# Fitting a minibinder to sigma-24

A tyrosine, flanked by leucine and histidine, offers both an aromatic face and a hydrogen-bonding tip at this site on RNA polymerase subunit sigma-24 from the Terrabacteria group.

The target sequence, possibly a single domain: MSLRPFEEIVTEYGPVVLRVCRAVVGPADAEDAWSETFLAAMKAYPRLPDDARVEAWLVTIAHRKAIDVARAGARRPIAVPEVPEPAASSGGSQQQPAPEWERDGELWDALKALPQRQRAAVAYHYLAGLPYKEIAAVTGGSTDAARRAAADGIKSLRRRLAHHTEERGEEP

The starting 72-residue minibinder: MTEEELIEKFAEEFSKKYPKEGKEFKRRLEEAKKEGPEEFIEMGFVIMLFFYEDLAKFDKLLFDILFRFIRS

Modelled complex:
Amino acid sequence: MSLRPFEEIVTEYGPVVLRVCRAVVGPADAEDAWSETFLAAMKAYPRLPDDARVEAWLVTIAHRKAIDVARAGARRPIAVPEVPEPAASSGGSQQQPAPEWERDGELWDALKALPQRQRAAVAYHYLAGLPYKEIAAVTGGSTDAARRAAADGIKSLRRRLAHHTEERGEEP
Amino acid sequence: MTEEELIEKFAEEFSKKYPKEGKEFKRRLEEAKKEGPEEFIEMGFVIMLFFYEDLAKFDKLLFDILFRFIRS
Repeated sequence: MSLRPFEEIVTEYGPVVLRVCRAVVGPADAEDAWSETFLAAMKAYPRLPDDARVEAWLVTIAHRKAIDVARAGARRPIAVPEVPEPAASSGGSQQQPAPEWERDGELWDALKALPQRQRAAVAYHYLAGLPYKEIAAVTGGSTDAARRAAADGIKSLRRRLAHHTEERGEEP
Repeated sequence: MTEEELIEKFAEEFSKKYPKEGKEFKRRLEEAKKEGPEEFIEMGFVIMLFFYEDLAKFDKLLFDILFRFIRS
């Protein structure tokens, strides 16, 4: 009925927006893109219509911020020594080494090899749950172009990751 | 196991450890299934990949399921 407190929006949608940001700009820039997205969303939130599709609205803002962050980052090497911190863990946990193919950041390597349109279409459709019509509105293309971009991106990801697992050791 | 069965097994095992995220994963799989078997496979693939990396890294059972899917 009325707008929910913005903090509830951040709690509910923060994780999906972070996953989208990580997929589009990479792990090194994702938190900045996330923060920029929610700062801009907070400023615009009082004017959001009550029946708005919040996911599509946030992805629209995130898309613009992710493009801005990616352009700023294009002048630097992508250095991604992102070590997941088991912060706040207590007792008993043991770190296990990542599988060799994930240790080298192969997911992000495969994603950054996609054209940005494909990477965005995959992230917005499969991670954020947007229909292709809404993706087209976000990115400025047609529904069919968004569908083709997502399909091409998935095919490329599967091929790259399957090829890597064959090279790294295990046979069927 | 077929690709569909591997996705369903991943979702079930993942949901035991991550009930909130698992509920979202299962919901998205049900929506994708209405669109057809290709959409179900593609949705399952992307979500397994990203949820494994974000949350389930180092889980040997979930890794084995994902690895078998990638190799299939």

That tyrosine, the target's Tyr126, lies against binder helix 3. Every structure and binding outcome here comes from computation, and nothing has been measured. Each round edits the template, meaning the best design so far, and is compared with it.

## Helices 1 and 3

Q: In binder helix 1, Glu3 forms a salt bridge with target Arg158. What does E3Q do?

A: Computed binding holds steady, and the template stays. The neutral glutamine only grazes Arg158, so the charge pair seems to add little.

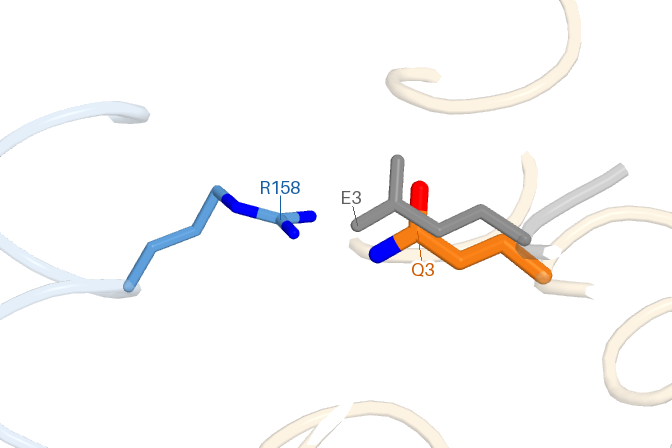
E3Q beside target Arg158, with the old side chain gray, the new one orange and the target blue. Throughout, dashed lines are the polar contacts of just the one model drawn; the description keeps to bonds found in a majority of the models.

Q: Binder Glu53, in helix 3, rests against target Leu107. How does E53Y fare?

A: Predicted affinity is far higher, and this becomes the template. Tyr53 keeps Leu107, reaches target Arg103 and hydrogen-bonds to target Glu106. The ring probably covers more surface while removing a negative charge from an acidic neighborhood.

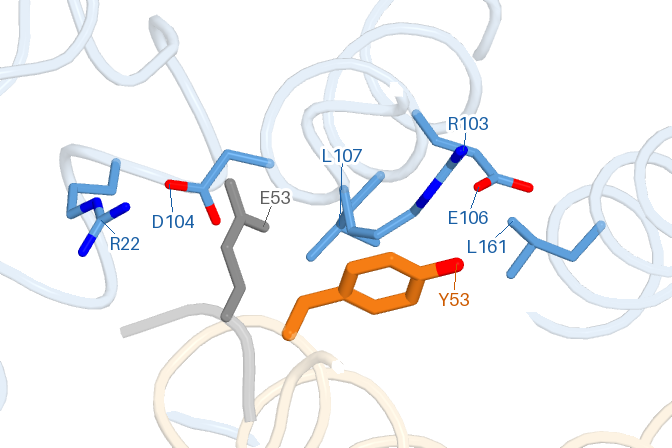
E53Y with target Arg103, Glu106 and Leu107.

## Helix 4 and its neighbors

Q: In binder helix 4, Phe63 touches target Trp101, while Arg68 has no lasting partner. What follows from F63R with R68K?

A: The modelled interaction gets stronger, and both edits are carried forward. Arg63 forms a salt bridge with target Glu170, Lys68 stays unengaged, and binder Arg71 now meets target Pro172. The charge pair may help, but neither edit is tested alone.

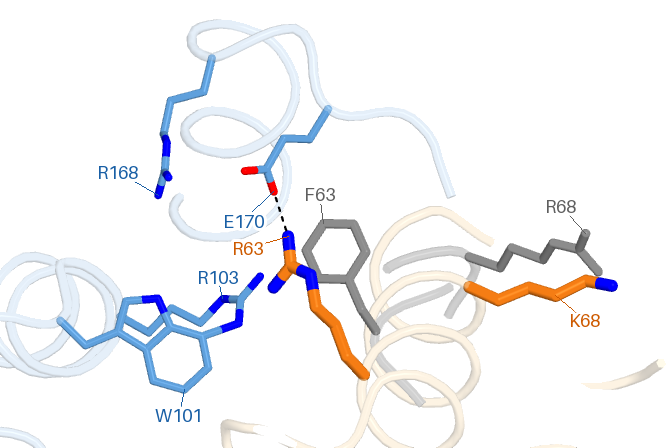
F63R and R68K with target Trp101, Arg168 and Glu170.

Q: Binder Phe51, in helix 3, lies against target Arg19, and Arg71, in helix 4, against target Pro172. What about F51W with R71H?

A: Predicted affinity is about the same, so neither is kept. Trp51 still meets Arg19, while His71 touches target Ala162, Thr165 and Glu166, hydrogen-bonding to the threonine. Binder Ile70 loses its backbone hydrogen bond to target Arg158, so gains and losses may cancel.

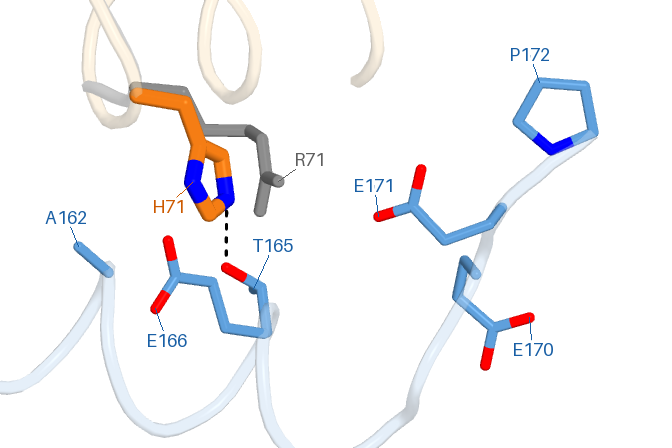
R71H with target Ala162, Thr165, Glu166 and Pro172.

## Helix 3 and the following loop

Q: Binder Tyr53 engages target Glu106 and Leu107, and the loop's Phe58 touches target Trp101. What happens with Y53K and F58N?

A: Computed binding goes down sharply, and the template stands. The binder shifts position, with Lys53 still touching Leu107 but hydrogen-bonding to the target backbone at Glu102 and Arg103. Asn58 finds no steady partner. Losing either ring could be responsible.

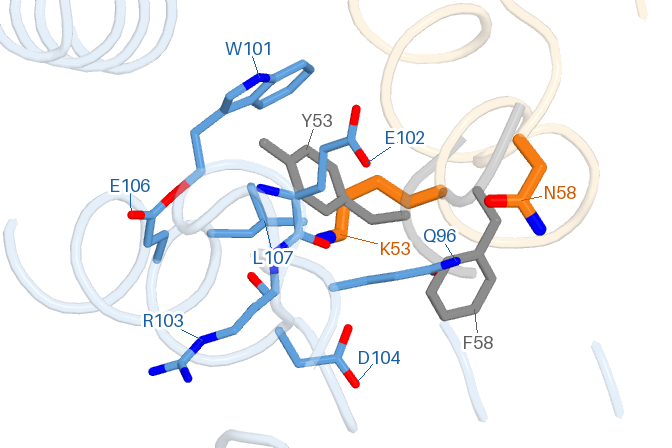
Y53K and F58N with target Trp101, Glu102, Arg103, Glu106 and Leu107.

Q: How does F58A alone compare, trimming the binder ring that meets target Trp101?

A: The model sees little difference, and the edit is set aside. Ala58 makes no lasting contact, so this ring appears dispensable. That points to Y53K as the likelier cause of the previous drop, though asparagine and alanine need not behave alike.

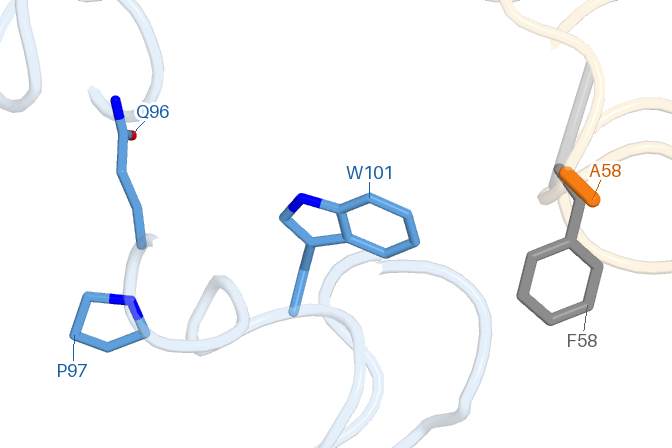
F58A with target Gln96, Pro97 and Trp101.

Q: In binder helix 3, Met43 touches target Tyr126, and Phe45 nestles against target Ile154, Leu157 and Arg158. What comes of M43L with F45Q?

A: The design is far less likely to bind, by the model, and is dropped. Leu43 retains Tyr126, whereas Gln45 hydrogen-bonds to Arg158 but gives up Ile154 and Leu157. Uncovering that hydrophobic patch is the likely cost, although the edits are not separated.

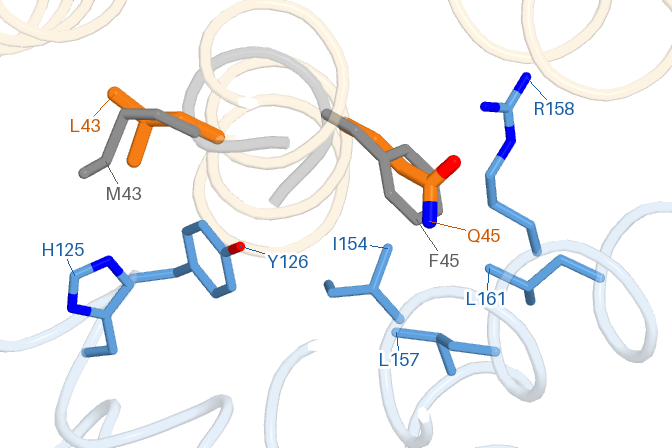
M43L and F45Q with target Tyr126, Ile154, Leu157 and Arg158.

## Along helix 4

Q: Binder Phe67 only brushes target Leu161 and Thr165. What is the effect of F67L?

A: Predicted affinity is lower, so phenylalanine stays. Leu67 skims target Thr165 and Glu170, while binder Ile70 loses its backbone bond to target Arg158 and binder Arg71 leaves Pro172. The larger ring may help seat the helix.

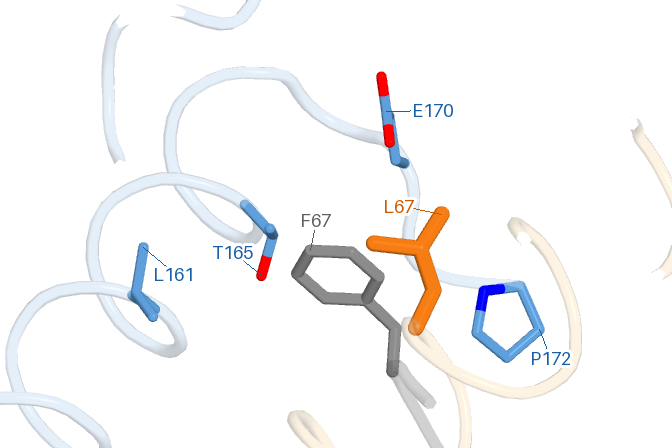
F67L with target Leu161, Thr165 and Glu170.

Q: Binder Ile70 sits against target Leu161 and Ala162, its backbone bonded to Arg158. What if I70D accompanies F67L?

A: The pair is predicted to weaken binding greatly and is discarded. The binder moves, Leu67 loses steady contact, and Asp70 scarcely reaches target Leu161 and Thr165. Hydrogen bonds from the binder's tail to Arg158 disappear. Since F67L alone costs less, a charge on this nonpolar surface probably adds to the damage.

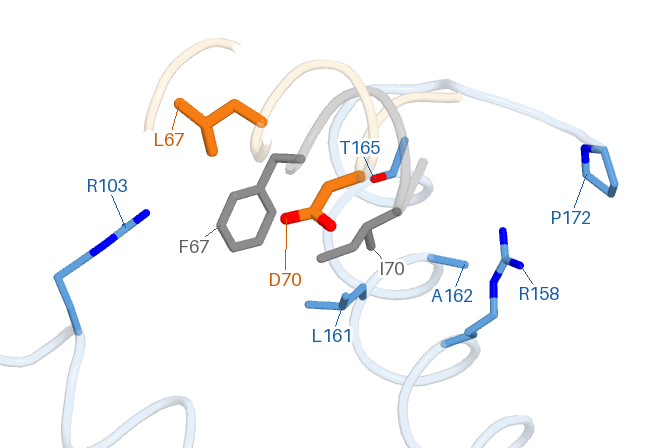
I70D and F67L with target Arg158, Leu161, Ala162 and Thr165.

Q: Binder Arg63 pairs with target Glu170. Where does R63Y lead?

A: Computed binding is essentially level, and the template keeps arginine. Tyr63 makes only a glancing contact with target Thr165. The salt bridge therefore seems optional, and may not explain the earlier gain from F63R with R68K.

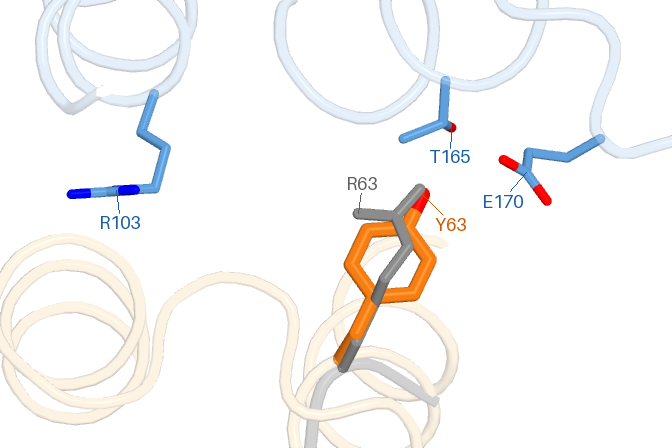
R63Y with target Thr165 and Glu170.

## The charged rim and the tail

Q: Binder Asp54, in helix 3, pairs with target Arg19 and Arg22, and the loop's Lys57 with target Asp104. What do D54F and K57R bring?

A: The modelled interaction is about as strong as before, and neither is adopted. Phe54 lies along both arginines and target Leu107, while Arg57 forms salt bridges with target Asp104 and Glu106. These contacts may offset the lost charge pairs.

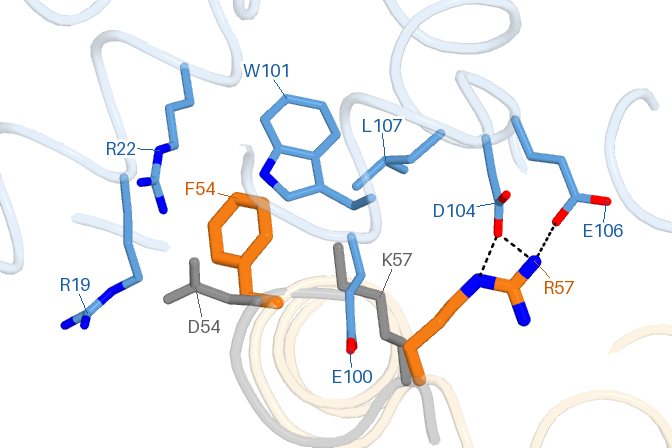
D54F and K57R with target Arg19, Arg22, Asp104, Glu106 and Leu107.

Q: Binder Ile70 touches target Leu161 and Ala162, and both its backbone and the terminal Ser72 hydrogen-bond to target Arg158. How do I70Q and S72R fare?

A: Predicted affinity is much lower, leaving the template unchanged. Gln70 keeps Leu161 and hydrogen-bonds to target Thr165, but Arg72 has no stable partner and the tail's bonds to Arg158 vanish. This again suggests that position 70 suits a nonpolar side chain, though S72R may share the blame.

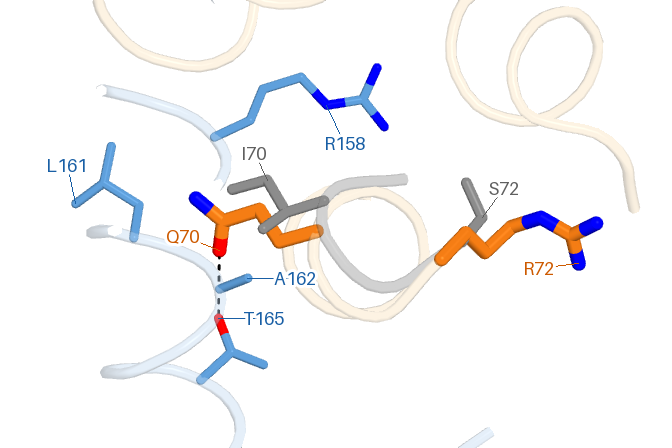
I70Q and S72R with target Arg158, Leu161, Ala162 and Thr165.

## On and around the helix 3 face

Q: Binder Leu55, in helix 3, has no regular contact with the target. What does L55Q do?

A: Computed binding goes down steeply, and leucine is retained. Gln55 makes no steady contact either, yet binder Asp54 loses its salt bridge to target Arg19 and the tail loosens. Direct contacts cannot explain this; the leucine may support the binder's fold.

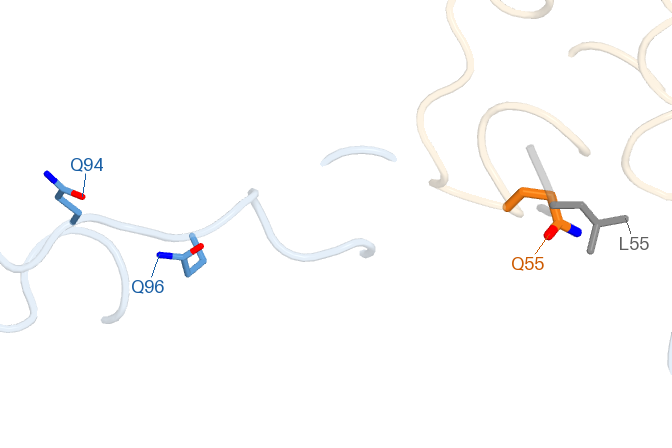
L55Q with target Gln94 and Gln96.

Q: Tyr18, in a binder loop, also lacks a steady target partner. What about Y18Q?

A: The modelled interaction gets far weaker, so tyrosine stays. Gln18 is equally unengaged, but hydrogen bonds disappear between binder Tyr53 and target Glu106, and between the helix 4 backbone and target Arg158. The effect looks indirect, perhaps through the arrangement of the binder's helices.

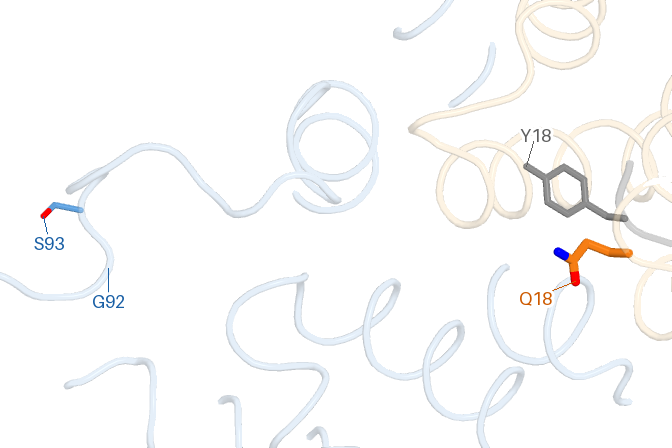
Y18Q with target Gly92 and Ser93.

Q: In binder helix 3, Ile47 grazes target Tyr126, and Asp54 pairs with target Arg19 and Arg22. What results from I47Q with D54E?

A: The design is more likely to bind, by the model, and becomes the template. Gln47 hydrogen-bonds to Arg19 and to the backbone of Tyr126, which binder Arg28 releases. Glu54 lies against Arg19 and keeps that salt bridge, but not the one to Arg22. A better polar fit around Arg19 is plausible, with neither edit isolated.

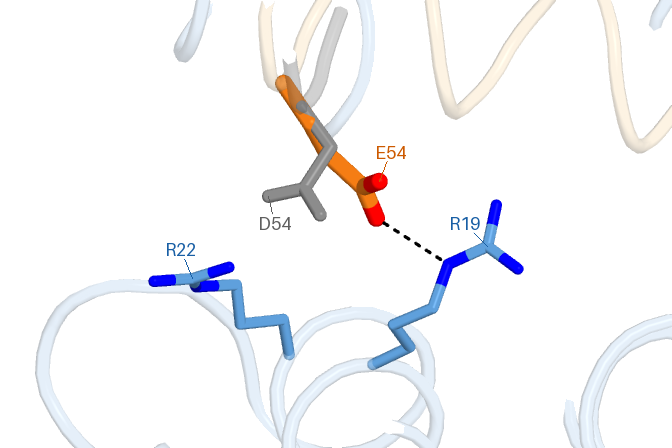
D54E with target Arg19 and Arg22.

## The whole interface

The best design carries I47Q, E53Y, D54E, F63R and R68K, and its predicted affinity is far higher than that of the starting design.

Its sequence: MTEEELIEKFAEEFSKKYPKEGKEFKRRLEEAKKEGPEEFIEMGFVQMLFFYYELAKFDKLLRDILFKFIRS

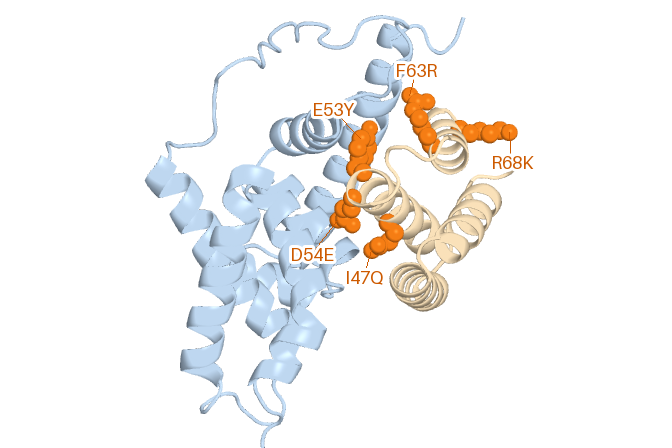
The final complex, with the target pale blue, the binder pale orange and side chains that differ from the start as orange spheres.

The predictions favor a hydrophobic face on binder helix 3. Phe45 covers target Ile154 and Leu157, Met43 and Val46 meet target Tyr126, and Leu49 and Phe50 lie against target Leu107. Tyrosine at binder position 53, combining a ring with a hydrogen bond to target Glu106, gives the clearest gain. Binder Gln47 and Glu54 together suit target Arg19.

On helix 4, the model prefers aromatic Phe67 and nonpolar Ile70, with the tail bonded to target Arg158. Binder positions 3, 58 and 63 tolerate the single edits tried. The predictions argue against lysine at 53, polar replacements at 45 and 70, and glutamine in place of binder Tyr18 or Leu55, which appear to matter even without steady target contacts.